Target, a LuxR family transcriptional regulator from Pseudomonadota: MNFTQWQDLQLQGLLTATTEDDLFAVLSAAARDLGFEYCAYGLRMPLPVSNPKVYMRNNYSPHWQERYARLNYVRVDPTVAHGMKSVLPLVWTDKVFDQCQEFWEDARHHGLRVGWAQSSYDARGVGGLLTLARSHDRLSESELRDHSLKMSWLVQVAHEGMTRVVSIAAPSGPALTARELEVLRWTADGKTSGEVGQIMHISERTVNFHVNNALAKLGAVNKTAGVVKAAMLRLL

Starting design, an 84-residue helical minibinder: SRDPVLAEFARVLLALAEEVGYPVALVRRLARELAKEADVNLEYAEDIAEYGREARARGDREDMEEALNYGIEHILQVLERARQ

Modelled complex:
């Protein structure tokens, strides 16, 4: 299969996938075609600011998946850190992992000995990271030259496809914030917006901002309906 | 006029991003894209800016993060509508 035929096959699969599982099946098959046993794809949204939403798929062993999560390895994984700073590809070397040798030894024990990663970003601040890994056969300069265009192209197409399917599956309606709940509780206690502002040490304008956002999230037409609905939902 | 409102909105969001350790370069880029759009709810941008200024004055990290979150979300919603 030539490069163009290979690209057409991957593009067709990514354009027709409607779920994360279907999309990842295409990605993992493409990874195997390129000589990699393991494939991981992560997508990080720009929001919420405090803890951006992350979507993750991989075909690592269940034991490694559990261990990675339990030990919170995402915080120390240098390929994640690199992907946040640069869209240039990163080949796994001992130097890359020299500040996290326990992680490196652990990953190698689970068959993740040869690897490559590259991130992608779009104008909205959505970030993606594709990781390709295998247990054997060093990634030579010759292999990189032969496959680098396919690998980098796959990064971009995966970014577009995964962003689309995640957006389709996204649940509607964000939760009330702590401030929105606080304002509703004072309102239920009979306080005016001016009184709430004095209690919370914020302007009446900011109180009204929180009320209006809470009402919109609750689908309520006024404060009274909002307080009743929040109480019925046991949010107060 | 809309220019002072959007300039202040951007200034507040950039300050919030710096304070909470959110990527300032991304916020700057989003603010520039917002400035190109005509259909922006300026009153809502002002509301967010006031919340952000109050959060900064109090040093309240949670409020600063929430104000920034509302600001970024507002920009993204405007940009999404513009692409339709």

The site has a nonpolar loop at target Pro46 to Val49, a strand and turn at Tyr121 to Gly127, and a helical face bearing Arg179, Arg205 and Phe209. Binder helix 2 starts beside the turn, helix 3 lies on the helical face, and helix 4 reaches from Arg179 to the nonpolar loop. All structures and binding outcomes here are computed, not measured.

Variant p.Arg29Ile + p.Asp47Asn + p.Ile72Thr brings a large loss in predicted affinity. No reliable pose emerges. Binder Asp47 had paired with target Arg205 and Ile72 had rested on target Leu47, while Arg29 only grazed the turn. Removing a charge partner and a nonpolar contact together could explain the loss, and the starting design stays.

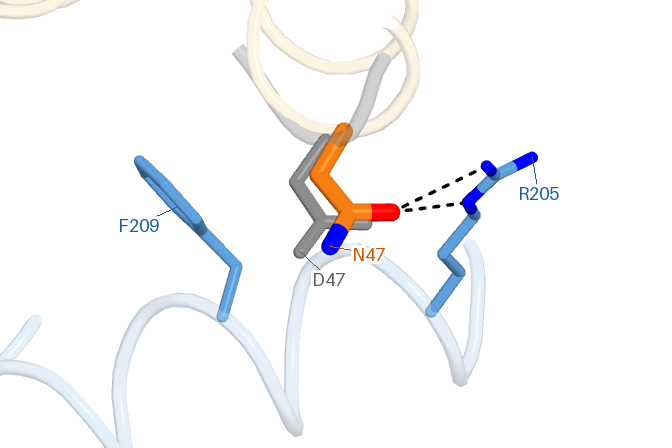
The p.Asp47Asn change beside target Arg205 and Phe209, with the old side chain gray, the new one orange and target residues blue, as in all close-ups. Each close-up shows one of several predicted models, with close polar atoms joined by dashes; the text goes by what most predictions agree on, which may be fewer bonds.

Benchmarked against the running best, p.Leu26Glu + p.Leu68Ile + p.Asn69Ile ranks lower for predicted binding. Binder Leu26 leaves target Gly125, positions 68 and 69 both let go of target Val49, and binder Tyr22 also detaches. Isoleucine cannot reproduce the side-chain hydrogen bonding of Asn69, which had engaged the Val49 backbone, so a greasier surface need not suit this loop. The changes are dropped.

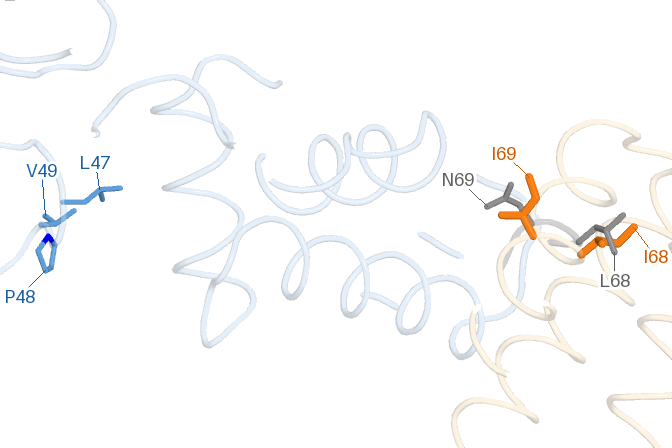
The p.Asn69Ile and p.Leu68Ile changes near target Leu47, Pro48 and Val49.

The combination p.Leu26Gln + p.Arg29Val + p.Glu66Tyr appears highly beneficial to predicted binding and becomes the running best. Binder Gln26 keeps leucine's contact with target Gly125, adds Tyr121 and hydrogen-bonds to the Asp122 backbone. Val29 settles against target Asp122, and Tyr66 extends from target Thr177 to Arg179. Binder Pro23 now meets target Arg44, Met84 and Tyr121, while helix 3 gives up some polar contacts. Closer seating of helix 2 is a plausible reason, though no single change can be credited.

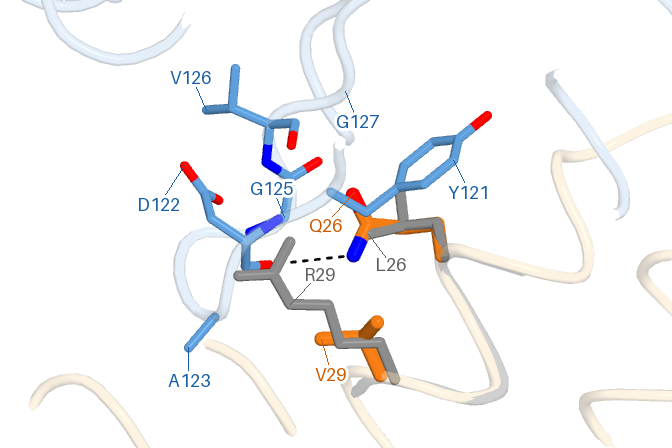
The p.Leu26Gln and p.Arg29Val changes at target Tyr121, Asp122 and Gly125, with the old binder laid onto the new pose.

In the model, p.Asp47Asn + p.Glu54Tyr + p.Leu76Asn renders the binder far less sticky, and it is set aside. Its placement is uncertain. The changes neutralize the partner of target Arg205, put a bulky ring where binder Glu54 bonded to target Ser203 and Thr206, and make polar the leucine lying against target Pro46 and Arg124. Any of these could contribute.

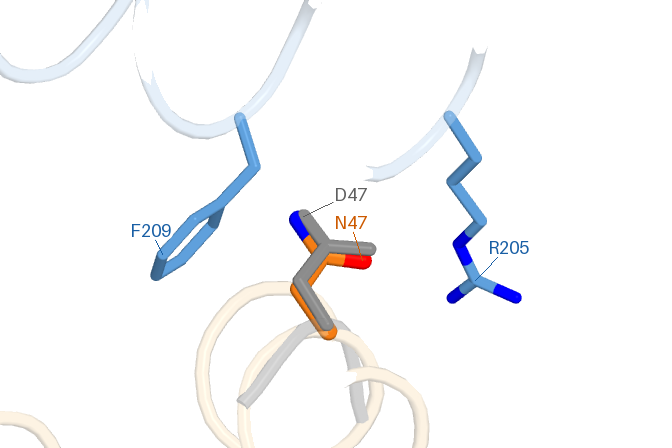
The p.Asp47Asn change beside target Arg205 and Phe209, laid onto the earlier design's pose.

Given p.Val29Asn + p.Asn69Ile, the model expects greatly diminished binding, so neither is kept. There is no dependable pose to inspect. Binder Val29 had lain against target Asp122, and Asn69 had touched target Leu47 and Val49 while bonding to the latter's backbone. Both variants carrying Ile69 lose ground, which suggests that this hydrogen bond matters.

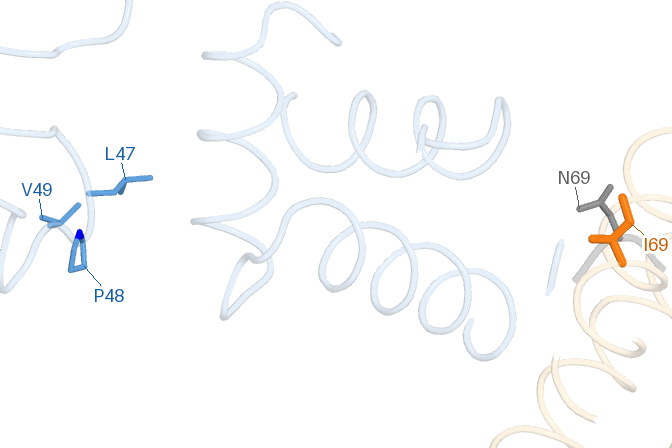
The p.Asn69Ile change at target Leu47, Pro48 and Val49.

Predicted binding after p.Pro23Asp + p.Arg58Gln + p.Leu76Met is much weaker, and the running best stands. The binder shifts: Asp23 abandons proline's seat on target Arg44, Met84 and Tyr121, and Met76 loses target Pro46 and Arg124. Binder Tyr22 and Val24 lose their backbone bonds to the target too. Gln58 bonds to the target His201 backbone and helix 3 regains salt bridges to Arg205, but these apparently cannot compensate.

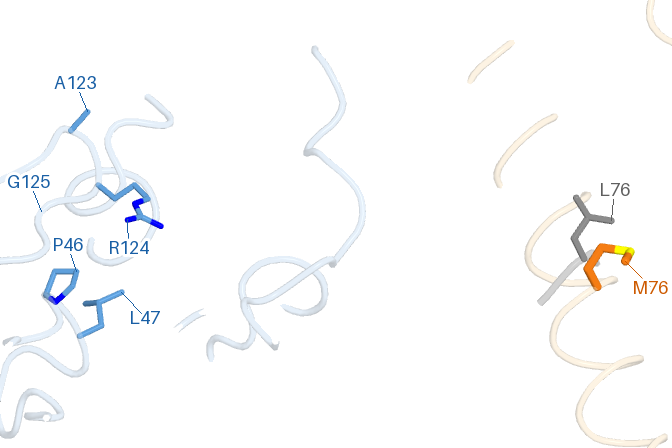
The p.Leu76Met change near target Pro46, Leu47 and Arg124.

Variant p.Leu30Pro + p.Leu68Arg gives a steep drop in predicted affinity and is discarded. The model cannot place it with confidence. Binder Leu30 had covered target Ala123 and Gly125, and Leu68 target Val49. Proline probably distorts helix 2, while arginine brings charge to a nonpolar contact.

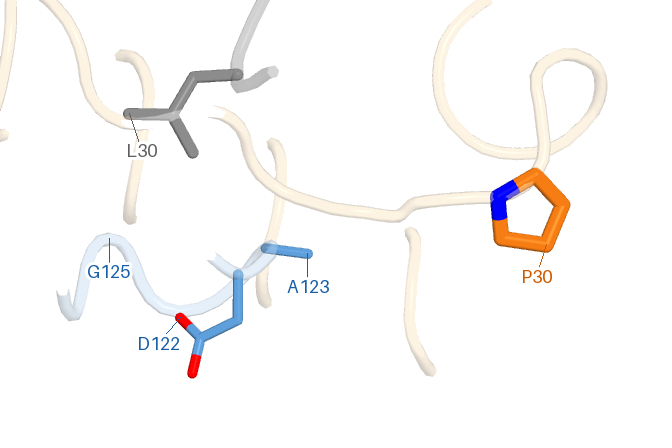
The p.Leu30Pro change at target Asp122, Ala123 and Gly125, laid onto the earlier design's pose.

Against the running best, p.Gln26Glu + p.Tyr66Ala + p.Tyr70Phe ranks far lower for predicted binding and goes no further. No trustworthy pose results. Glutamate lacks the amide donor that binder Gln26 can offer the target Asp122 backbone, and brings like charge near that residue. Ala66 removes the ring from target Arg179, and Phe70 lacks the hydroxyl that bonded to target Glu180.

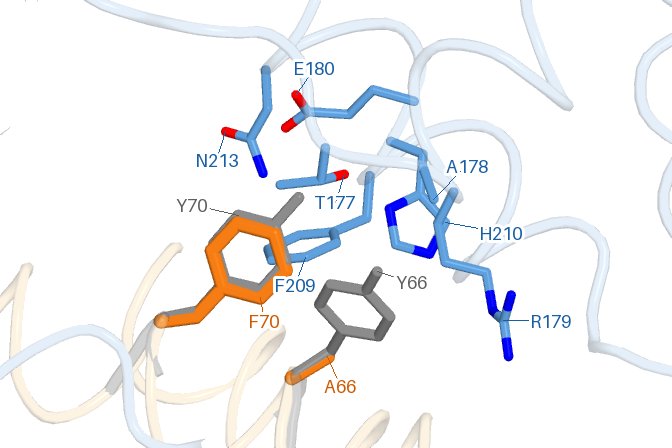
The p.Tyr70Phe and p.Tyr66Ala changes near target Arg179, Glu180 and Phe209, laid onto the earlier design's pose.

The pair p.Glu54Tyr + p.Glu65Asp appears strongly detrimental to predicted binding and is not retained. The pose is again unresolved. Tyrosine may fit poorly where binder Glu54 bonded to target Ser203 and Thr206, and Asp65 may be too short to reach target Val49 and Ser50 as glutamate did.

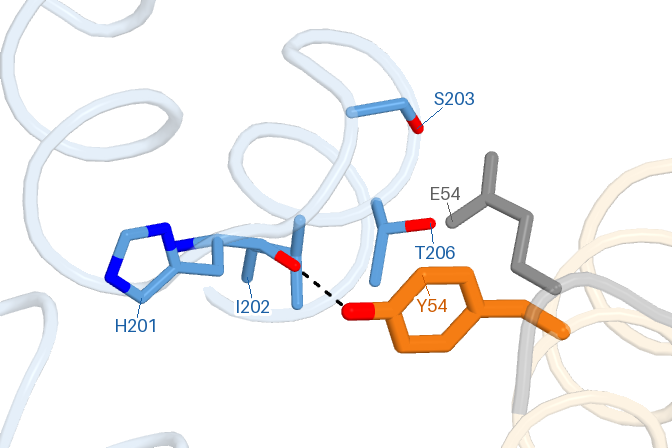
The p.Glu54Tyr change near target Ile202, Ser203 and Thr206.

With p.Val24Thr + p.Asp63Trp, the binder is modelled as stickier, and both changes enter the running best. Binder Thr24 keeps valine's backbone-to-backbone hydrogen bond with target Met84. Trp63 gives up the salt bridge to target Arg179 and finds no lasting contact, while helix 3 loosens further, including the bond from Glu54 to target Ser203. The contacts do not explain the gain, but they suggest that this salt bridge is dispensable.

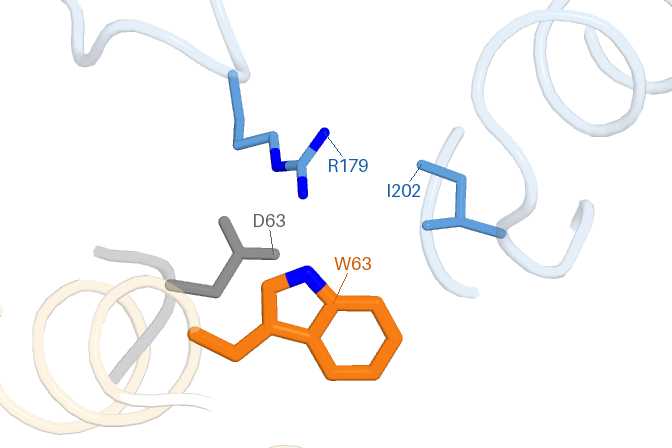
The p.Asp63Trp change near target Arg179 and Ile202.

Given p.Gln26Asn + p.Glu65Tyr + p.Arg83Val, the model expects sharply diminished binding, leaving the running best as it is. Binder Gln26 had been bonding to the backbone of target Asp122 and Val126. The shorter Asn26 bonds to Gly125 instead, and binder Val29 loses Asp122. Tyr65 still touches target Val49 and Ser50, and position 83 had little contact to lose, so reach at position 26 is a likely factor.

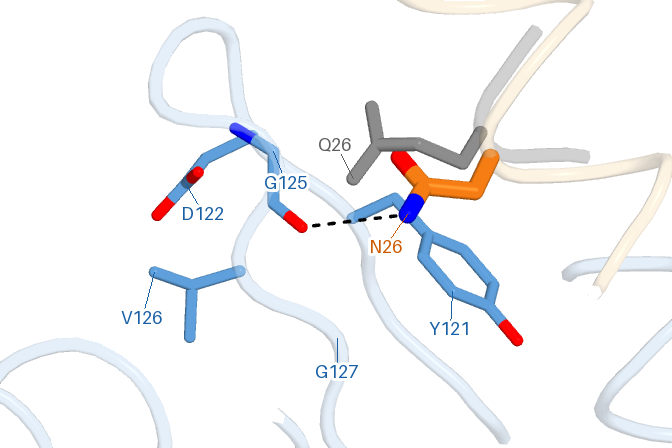
The p.Gln26Asn change at target Tyr121, Asp122, Gly125 and Val126.

Computed binding after p.Leu30Trp + p.Glu65His + p.Tyr66His is far weaker, and the variant is dropped. Binder Trp30 keeps leucine's contacts and adds target Pro46 and a bond to the Ala123 backbone, yet Gln26 loses its bond to target Val126. His65 retains the old contacts, while His66 only brushes target Arg179. The larger ring at position 30 may disturb the seating of helix 2.

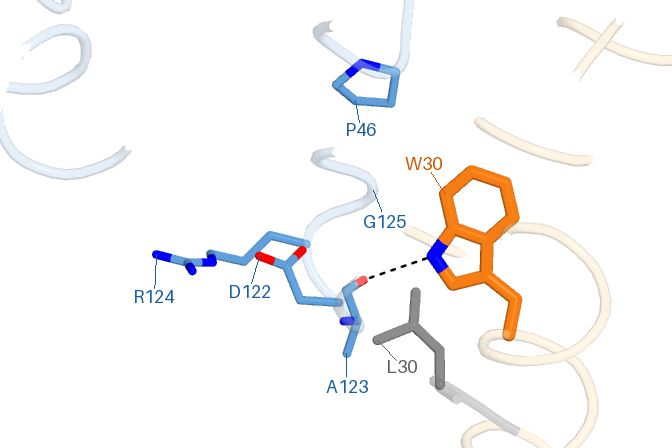
The p.Leu30Trp change near target Pro46, Ala123 and Gly125.

Variant p.Tyr22Phe + p.Gln26His + p.Tyr66Asp shows a large loss in predicted affinity and is not adopted. Binder Phe22 stays on target Val49 but has no hydroxyl for the Pro46 backbone. His26 bonds to target Asp122 but not Val126, and binder Val29 and Leu30 lose contacts along the turn. Asp66 forms a salt bridge with target Arg179, which seems insufficient to offset these losses.

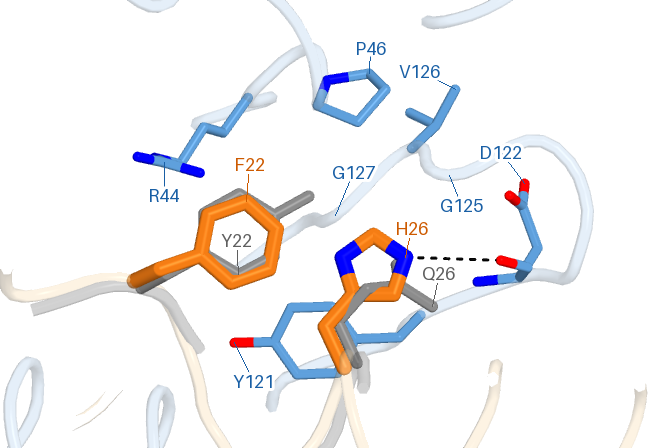
The p.Gln26His and p.Tyr22Phe changes near target Pro46, Tyr121, Asp122 and Val126.

Compared with the running best, p.Gln26Met + p.Tyr66Glu ranks much lower for predicted binding, so both are left behind. Binder Met26 lies against target Tyr121, Gly125 and Val126 but makes none of glutamine's backbone bonds, and Val29 again leaves target Asp122. Glu66 pairs with target Arg179. Filling the space at position 26 seems not to be enough, although the lost ring at position 66 may share the blame.

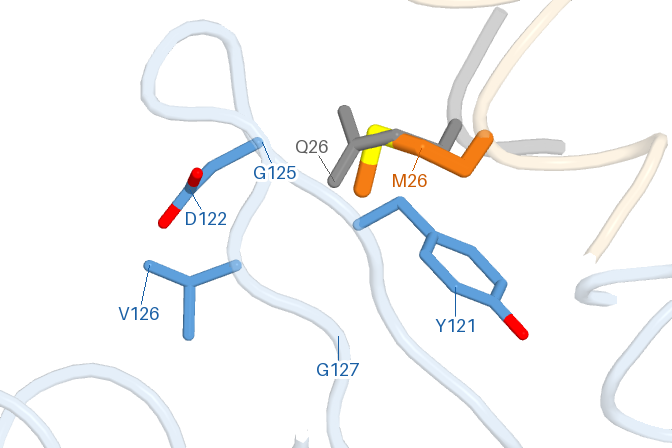
The p.Gln26Met change at target Tyr121, Asp122, Gly125 and Val126.

The set p.Pro23Glu + p.Ala25Leu + p.Tyr66Leu appears very detrimental to modelled binding and is discarded. Binder Glu23 gains a salt bridge to target Arg44 and a hydrogen bond to Tyr121, and Leu25 reaches target Ser86. However, positions 24 and 25 lose their backbone pairing with target Met84, Gln26 trades its usual bonds for one to Gly125, and Leu66 leaves Arg179. Larger side chains probably push the start of helix 2 out of register.

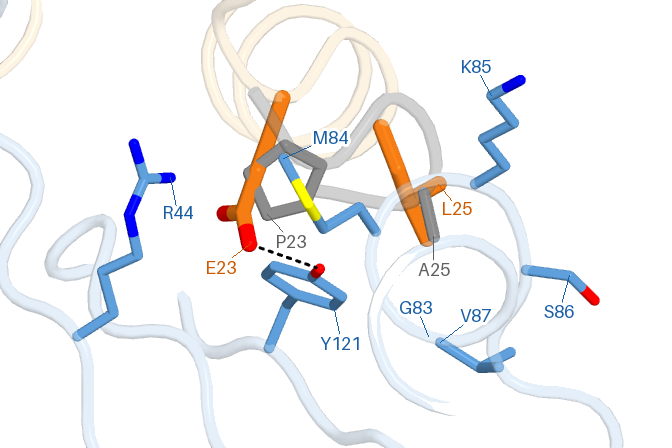
The p.Ala25Leu and p.Pro23Glu changes near target Arg44, Met84, Lys85 and Tyr121.

In the prediction, p.Leu30Glu + p.Arg83Lys makes the binder much less sticky, and neither change is kept. No credible pose is found. Binder Arg83 had only skimmed target Ala123 and Arg124, so the likelier cause is a carboxylate replacing Leu30 against target Ala123 and Gly125, which offer no compensating charge.

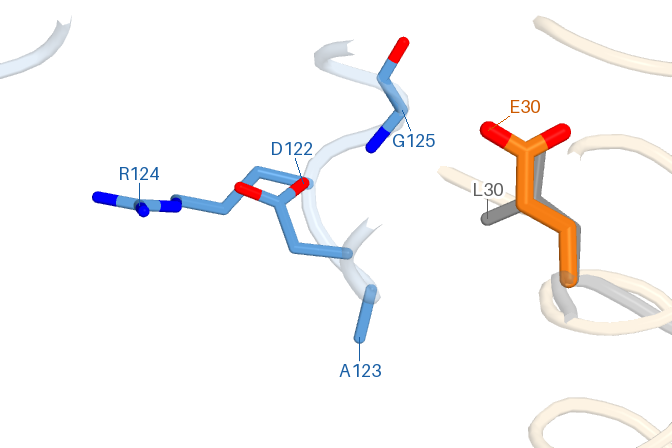
The p.Leu30Glu change at target Asp122, Ala123 and Gly125, laid onto the earlier design's pose.

The overall best carries p.Val24Thr + p.Leu26Gln + p.Arg29Val + p.Asp63Trp + p.Glu66Tyr. It has a confidently modelled interface and ranks far above the start for predicted binding.

Final design: SRDPVLAEFARVLLALAEEVGYPTAQVRVLARELAKEADVNLEYAEDIAEYGREARARGDREWMEYALNYGIEHILQVLERARQ

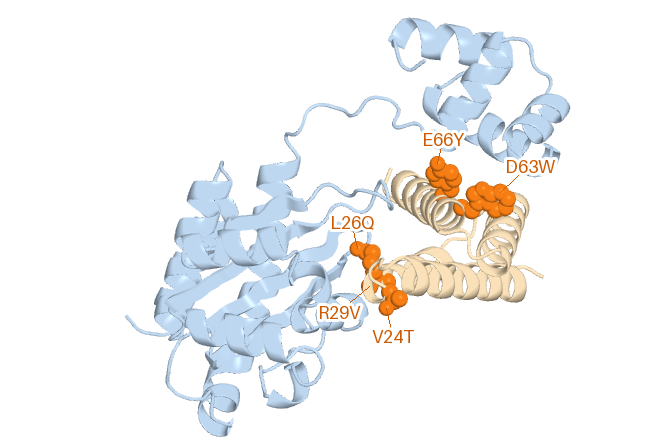
The whole final complex, with the target pale blue, the binder pale orange and side chains that differ from the start as orange spheres.

The predictions favor a binder that seats the start of helix 2 closely against the target backbone, though every variant combines changes and individual preferences remain inferences. Compact residues at binder positions 23 to 25 fit against target Arg44, Met84, Lys85 and Tyr121 and preserve backbone pairing with Met84. Position 26 suits glutamine, with the length and amide to bond to target Asp122 and Val126. Val29 and Leu30 supply moderately sized nonpolar cover for the turn.

At the target's Pro46 to Val49 loop, the favored arrangement is nonpolar contact from binder Leu68, Ile72 and Leu76, backbone hydrogen bonds from Tyr22 and Asn69, and Glu65 alongside. On the helical face, it is Tyr66 against target Arg179 and Asp47 paired with target Arg205. The predictions argue against charge or proline at the nonpolar contacts, extra bulk at positions 25, 30 and 54, and new salt bridges gained at the expense of backbone hydrogen bonds.